Researcher: The target is a bacterial acyl carrier protein: MSEEAIAQRVIRVIAKNKKMAPEELSPVTRFEDLKMDSLDALNMIFALEEEFDINIPNEEAVKMKSVEEAIHGVEELLKAKSSLSN

The starting nanobody, numbered sequentially along its chain, is: QVQLVESGGGSAQPGGSLRLSCAVSGSGFRIFIMGWFRQAPGKQRELVARIRVVGGRTNYADSVKGRFTISRDNGWNTVYLQSNSLKPEDSAVYYCNVLTGLDDTFDLDNYWGQGTQVTVSS

The two are predicted to dock like this:
């Protein structure tokens, strides 16, 4: 089964949440450089939870400072969710 | 500086109730998520309940649904856990947990209380 890459979905969610074009984001983009505040961070976390049907623990949420960190965090949480289904 | 102080722990009989409180002190931050975790000896810390400050949405562990209720005061300085129909397996150290942020930065911060013991005897 082919699926849109997790990275592309994360970028699209973040771009939509910030009302940006996805092309304005890259994995190395830091959220600090987008002038996001803490409410923006929280809303991004909630948008990611909804898109991927996951629960992002506070410990993981505080680590997501860049697009690539958000991608990696989502990937790890999805692996954990998949493992529980075994 | 954020400080969390749990209270309300202690001993109970099976079927009894306890109300846990967590007072959040400090200034210069916004509280976004408040919650309760617990850890029994030899086990991993597990979520019990959490509540989102905006909207009030709650989440509960399956093991406590229908028995435990998370709530807060109107000022969002204190979060409560009303623990009813207690069972021996509810025995654990209960920890308050909050997620905070500042208006002018992206950063989110995660804080834990020191814990309060709940013991449910036979």
């Amino acid at each position: 089964m082919s699926e849109e890459a997790i990275a592309q979905r994360v970028i699209r969610v973040i771009a939509k949440n910030k009302k940006m074009a996805p092309e304005e984001l890259s994995p190395v983009t830091r959220f600090e450089d987008l002038k996001m505040d803490s409410l923006d961070a929280l809303n991004m976390i909630f948008a990611l939870e909804e898109e991927f049907d996951i629960n992002i623990p506070n410990e993981e949420a505080v680590k997501m400072k860049s697009v690539e960190e958000a991608i990696h965090g989502v990937e790890e949480l999805l692996k954990a969710k998949s493992s529980l289904s075994n | 500086q954020v400080q969390l102080v749990e209270s309300g722990g202690g001993s109970a009989q099976p079927g009894g109730s306890l109300r846990l409180s967590c007072a959040v002190s400090g200034s210069g931050f916004r509280i976004f998520i408040m919650g309760w975790f617990r850890q029994a000896p030899g086990k991993q810390r597990e979520l019990v309940a959490r509540i989102r400050v905006v909207g009030g949405r709650t989440n509960y562990a399956d093991s406590v649904k229908g028995r435990f209720t998370i709530s807060r005061d109107n000022g969002w300085n204190t979060v409560y856990l009303q623990s009813n129909s207690l069972k021996p397996e509810d025995s654990a150290v209960y920890y308050c947990n909050v997620l905070t942020g500042l208006d002018d930065t992206f950063d989110l911060d995660n804080y834990w209380g020191q814990g309060t013991q709940v013991t449910v005897s036979s």

Modeller: All structures and outcomes here are computed predictions, with no laboratory measurement behind them.

Researcher: Round one is F32L/I33R/F106Y. In the binder's CDR1, F32 rests against target S38 and L42, and I33 against F46. In CDR3, F106 sits among target F31, M36, A41, M44 and K65.

Modeller: The trio is predicted to bind far better and becomes the working design. L32 adds target L39. R33 forms a salt bridge with target E49 and hydrogen bonds to N58 and the I56 backbone. Y106 keeps the old contacts, adds target E32 and hydrogen-bonds to the M64 backbone. The new polar links plausibly help, though the credit can't be divided.

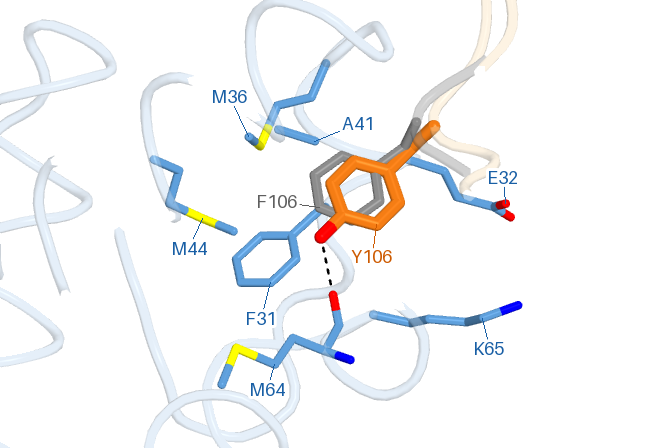
F106Y among target F31, M36, M44 and M64, with the old side chain gray, the new one orange and target residues blue. Throughout, dashed lines are the polar contacts of just the one model drawn; the text counts only contacts that most of the models share.

Researcher: What about R30N? This CDR1 arginine hydrogen-bonds to target S38 and lies against L39.

Modeller: Predicted binding is much worse. N30 makes no lasting contact, and binder L102 loses a backbone hydrogen bond with target S38. Asparagine is probably too short to bridge the gap.

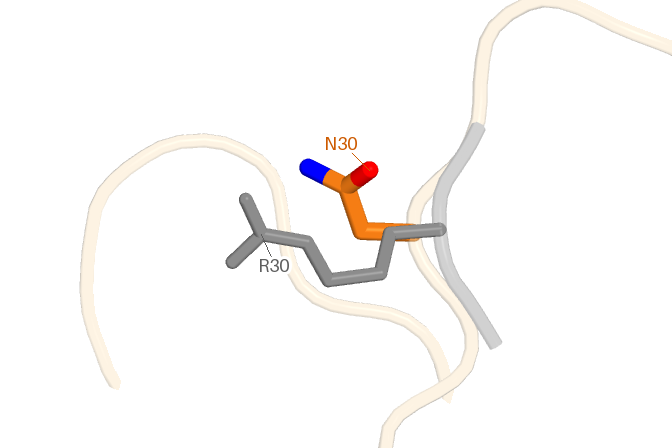
R30N, with the old binder laid onto the new pose and no target residue close enough to draw.

Researcher: Next is R30H/R33V/D109A. That covers both CDR1 arginines, which reach target S38 and E49 respectively, and a CDR3 aspartate that grazes V62.

Modeller: It is predicted to bind far worse. H30 has no stable partner, V33 trades the polar links for packing on target F46, and A109 still just grazes V62. I suspect the lost arginines, but the substitutions aren't separated.

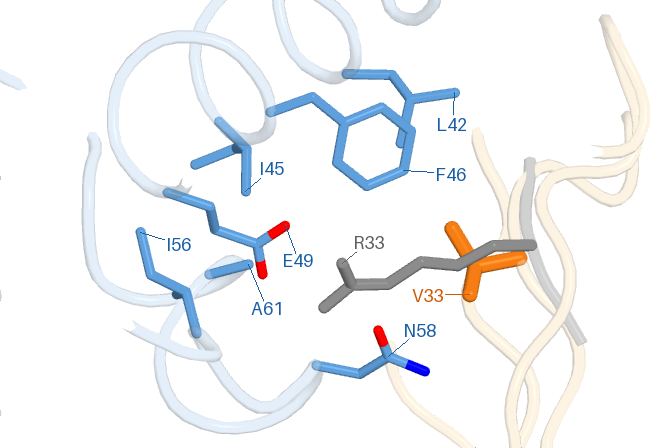
R33V near target F46, E49, I56 and N58.

Researcher: And R52P, in CDR2, where the arginine leans on target F46?

Modeller: The model has it binding about as well, so R52 stays. Proline also contacts F46, while binder R57 loses its hold there. The arginine's charge seems dispensable in this setting.

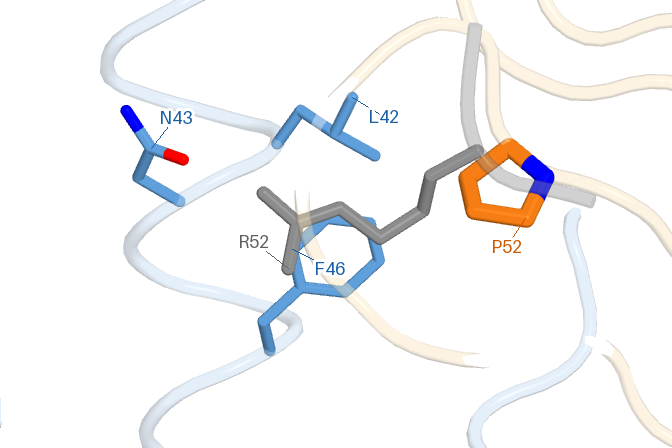
R52P beside target L42, N43 and F46.

Researcher: How does R33Q fare alone? The arginine engages target E49, I56 and N58.

Modeller: It is predicted to bind much worse. Glutamine keeps only the hydrogen bond to N58. Shorter and uncharged, it apparently can't replace a guanidinium group that pairs with E49 while also bonding to the I56 backbone.

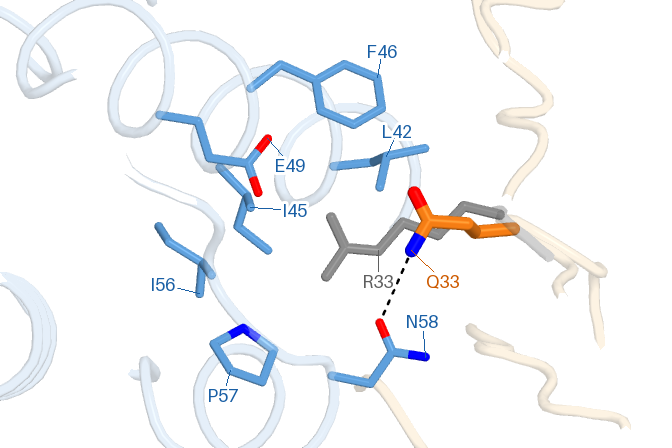
R33Q facing target E49, I56 and N58.

Researcher: Then D109E, at the position that just brushes target V62?

Modeller: Predicted binding is essentially unchanged, and we keep D109. Glutamate brushes V62 too, so the extra length seems to find nothing useful.

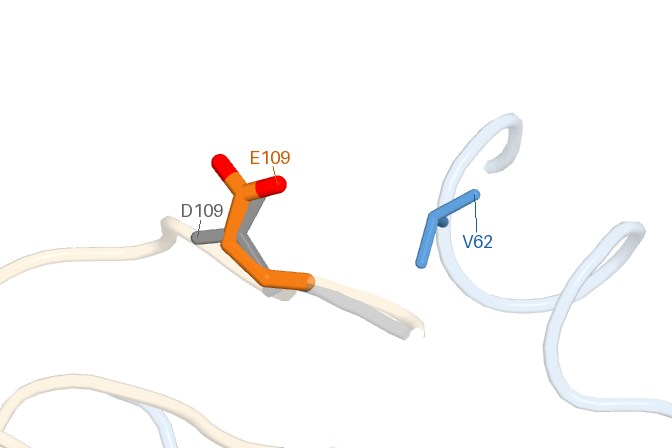
D109E beside target V62.

Researcher: Now R30N/L108M. R30 contacts target S38 and L39, while L108 in CDR3 lies against S38, A41 and V62.

Modeller: The pair is predicted to bind worse. N30 again lacks a steady contact. M108 exchanges target S38 for A61, and binder D107 gains a salt bridge with target K65. The drop is smaller than with R30N alone, so methionine may partly compensate, but it isn't tested by itself.

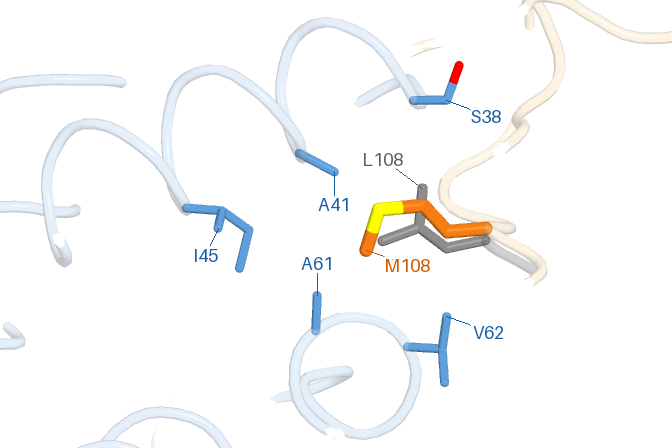
L108M near target S38, A41, A61 and V62.

Researcher: What does D103Q do? That CDR3 aspartate only skims target D37 and S38.

Modeller: The prediction is far worse binding. Q103 has no consistent contact, and binder W112 loses its interactions with target E59. So light an original contact doesn't explain the loss; perhaps the aspartate helps shape the loop.

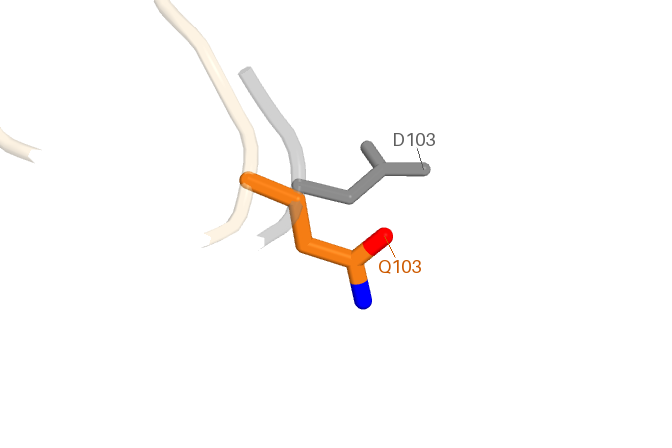
D103Q, with the old binder laid onto the new pose and no target residue near enough to show.

Researcher: Take G101A/T105E, both in CDR3. G101 grazes target S38, and T105 shares a backbone hydrogen bond with it.

Modeller: Together they are predicted to bind much worse. A101 now packs against S38 and E105 keeps the backbone bond, but binder L32 and L102 lose their contacts with that serine. Placing an acid near target E32 and D37 may be unfavorable, though neither substitution is isolated.

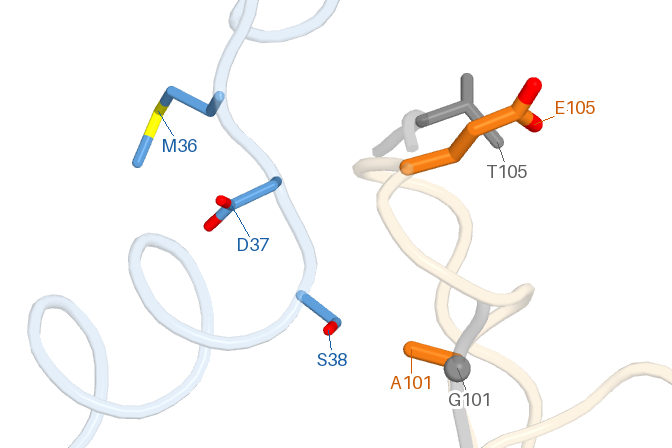
G101A/T105E next to target M36, D37 and S38.

Researcher: What about Y106I? The tyrosine nestles among target F31, E32, M36, A41, M44, M64 and K65, bonding to the M36 and M64 backbones.

Modeller: Predicted binding gets far worse. Isoleucine picks up target D37 but loses A41, M44, M64 and both hydrogen bonds. A short, branched side chain probably can't fill this pocket as the ring does.

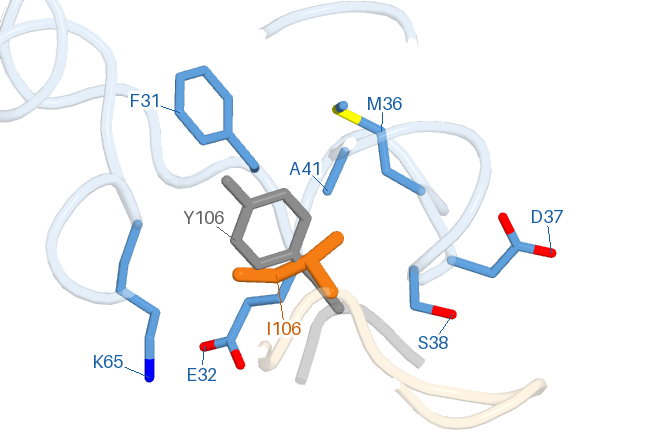
Y106I among target F31, E32, M36, D37 and K65.

Researcher: And D109Y, replacing the aspartate at the fringe of target V62?

Modeller: That one is predicted to bind worse. The ring barely reaches V62, so the contacts offer no explanation. Since glutamate is tolerated, charge might matter here.

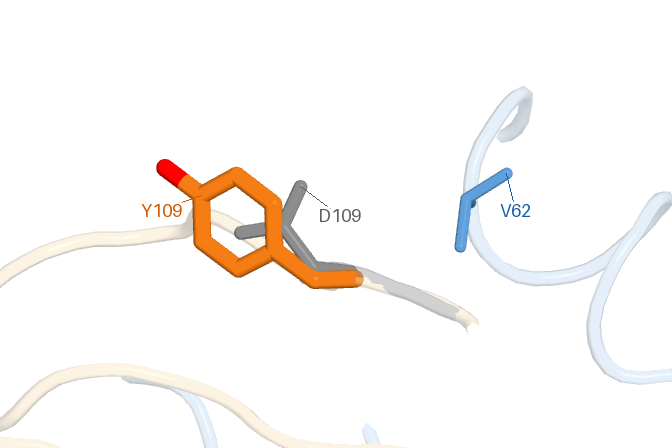
D109Y near target V62.

Researcher: Next comes V98H/L108Y/D109W, all in CDR3. V98 and D109 lightly touch target N58 and V62 respectively, and L108 packs against S38, A41 and V62.

Modeller: This is predicted to bind far worse, and the model can't place the binder reliably, so there are no contacts to interpret. Three larger rings may crowd the loop.

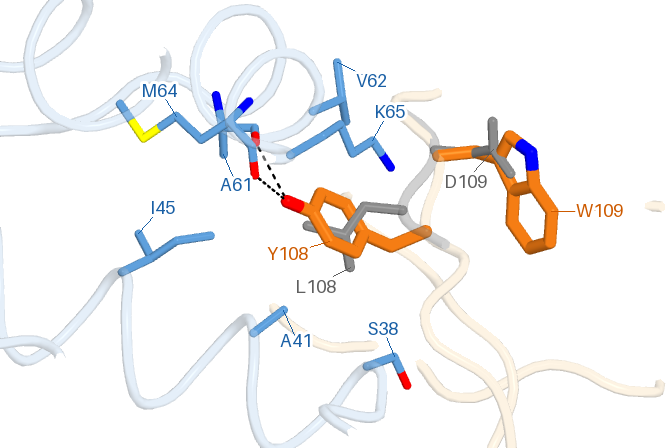
L108Y/D109W with target A41, A61, V62 and K65.

Researcher: How about R50P/L99V/Y106G? R50 in CDR2 forms a salt bridge with target E49, L99 in CDR3 rests on N58, and Y106 fills the pocket by M36.

Modeller: It is expected to bind much worse, with no dependable binding arrangement. Removing both a charge pair and the pocket's ring is a plausible cause, but I can't single out one substitution.

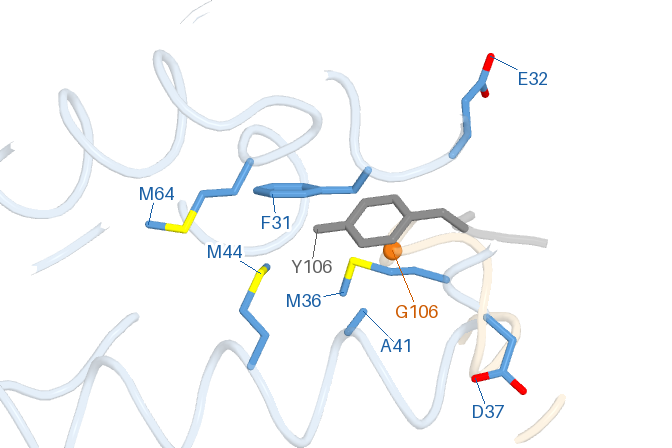
Y106G, with the variant laid onto the earlier design's pose, near target F31, M36, M44 and M64.

Researcher: Then R52V/L102P/D103S? R52 leans on target F46, L102 in CDR3 hydrogen-bonds to S38 through its backbone, and D103 skims D37 and S38.

Modeller: The model predicts worse binding. V52 just brushes target L42, S103 remains peripheral, and P102 keeps only one of two bonds to S38. Proline has no backbone NH to donate, which may contribute, although the other substitutions could too.

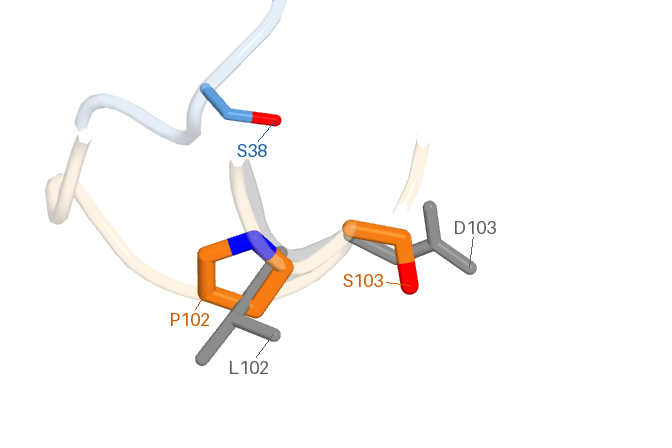
L102P/D103S beside target S38.

Researcher: Consider G101M/T105Y, again at the glycine grazing target S38 and the threonine bonded to its backbone.

Modeller: This pair is predicted to bind better and joins the working design. M101 packs against target D37 and S38, and Y105 hydrogen-bonds to E32. Binder R30 shifts its packing from L39 to S38, and R52 reaches L42. Binder L102 loses its bonds to S38, so those seem dispensable. Unlike G101A/T105E, this pair adds reach without negative charge, which may suit that acidic patch.

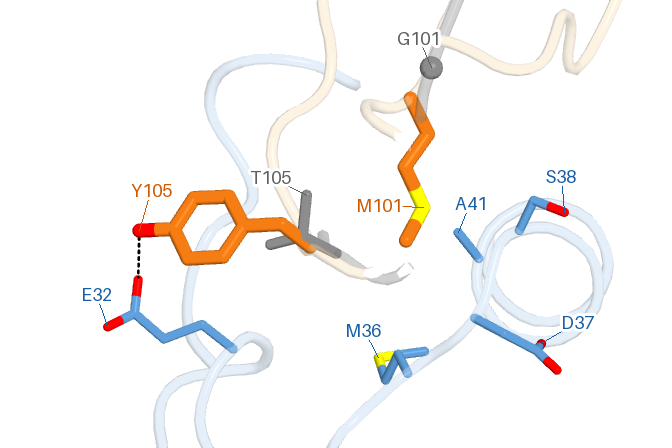
G101M/T105Y near target E32, D37 and S38.

Researcher: What does R52P do on this background? The arginine now contacts target L42 and F46 and forms a salt bridge with E49.

Modeller: Here it is predicted to bind better, and it is carried forward. P52 packs against target L42 and binder L32 gains A41, while the salt bridge and the target contacts of binder V54 and R57 disappear. The contacts alone don't explain the gain. Proline may steady CDR2 in a way that suits the altered pose, since it made no real difference earlier.

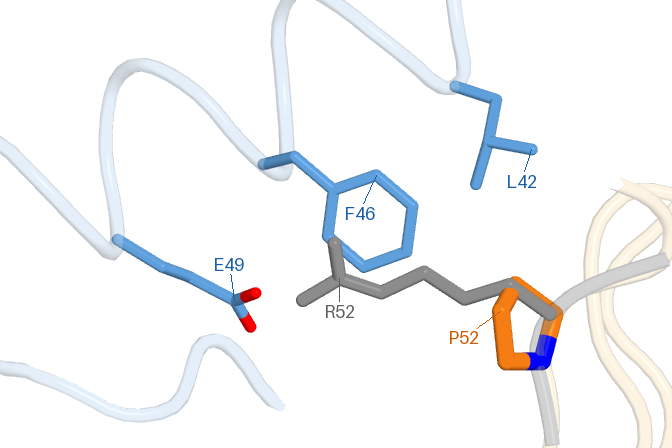
R52P near target L42, F46 and E49.

Researcher: Which design comes out best overall?

Modeller: The one carrying F32L/I33R/R52P/G101M/T105Y/F106Y, which has a confidently modelled interface and is predicted to bind far better than the start: QVQLVESGGGSAQPGGSLRLSCAVSGSGFRILRMGWFRQAPGKQRELVARIPVVGGRTNYADSVKGRFTISRDNGWNTVYLQSNSLKPEDSAVYYCNVLTMLDDYYDLDNYWGQGTQVTVSS

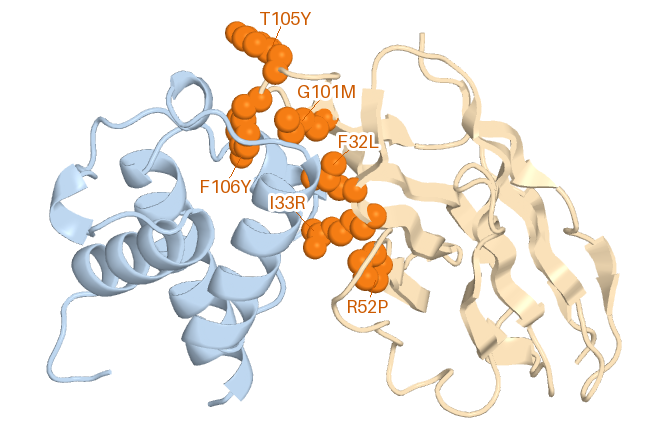
The whole final complex, with the target pale blue, the binder pale orange and side chains that differ from the start as orange spheres.

Researcher: So what does this target want from a binder?

Modeller: The predictions favor three features most clearly. One is a long, positive side chain at binder position 33, where arginine links target E49, I56 and N58. Another is an aromatic ring at 106, filling the pocket by target F31, M36 and A41, with tyrosine also bonding to the M64 backbone. The third is arginine's reach at 30, toward target S38.

Around these, binder R50 pairs with target E49, and binder N97, L99 and N110 gather at target N58. Nonpolar side chains supply the packing: binder L32 and P52 on target L42, M101 on D37 and S38, and L108 on V62. Methionine at 101 is supported only together with Y105, whose bond to target E32 isn't seen in the final model, and P52 helps only once that pair is present.

The predictions argue against shortening binder residues 30, 33 or 106 and, more tentatively, against adding an acid at 105 or rings around 108 and 109. They also favor keeping D103 and an acid at 109, even though those positions have little contact with the target.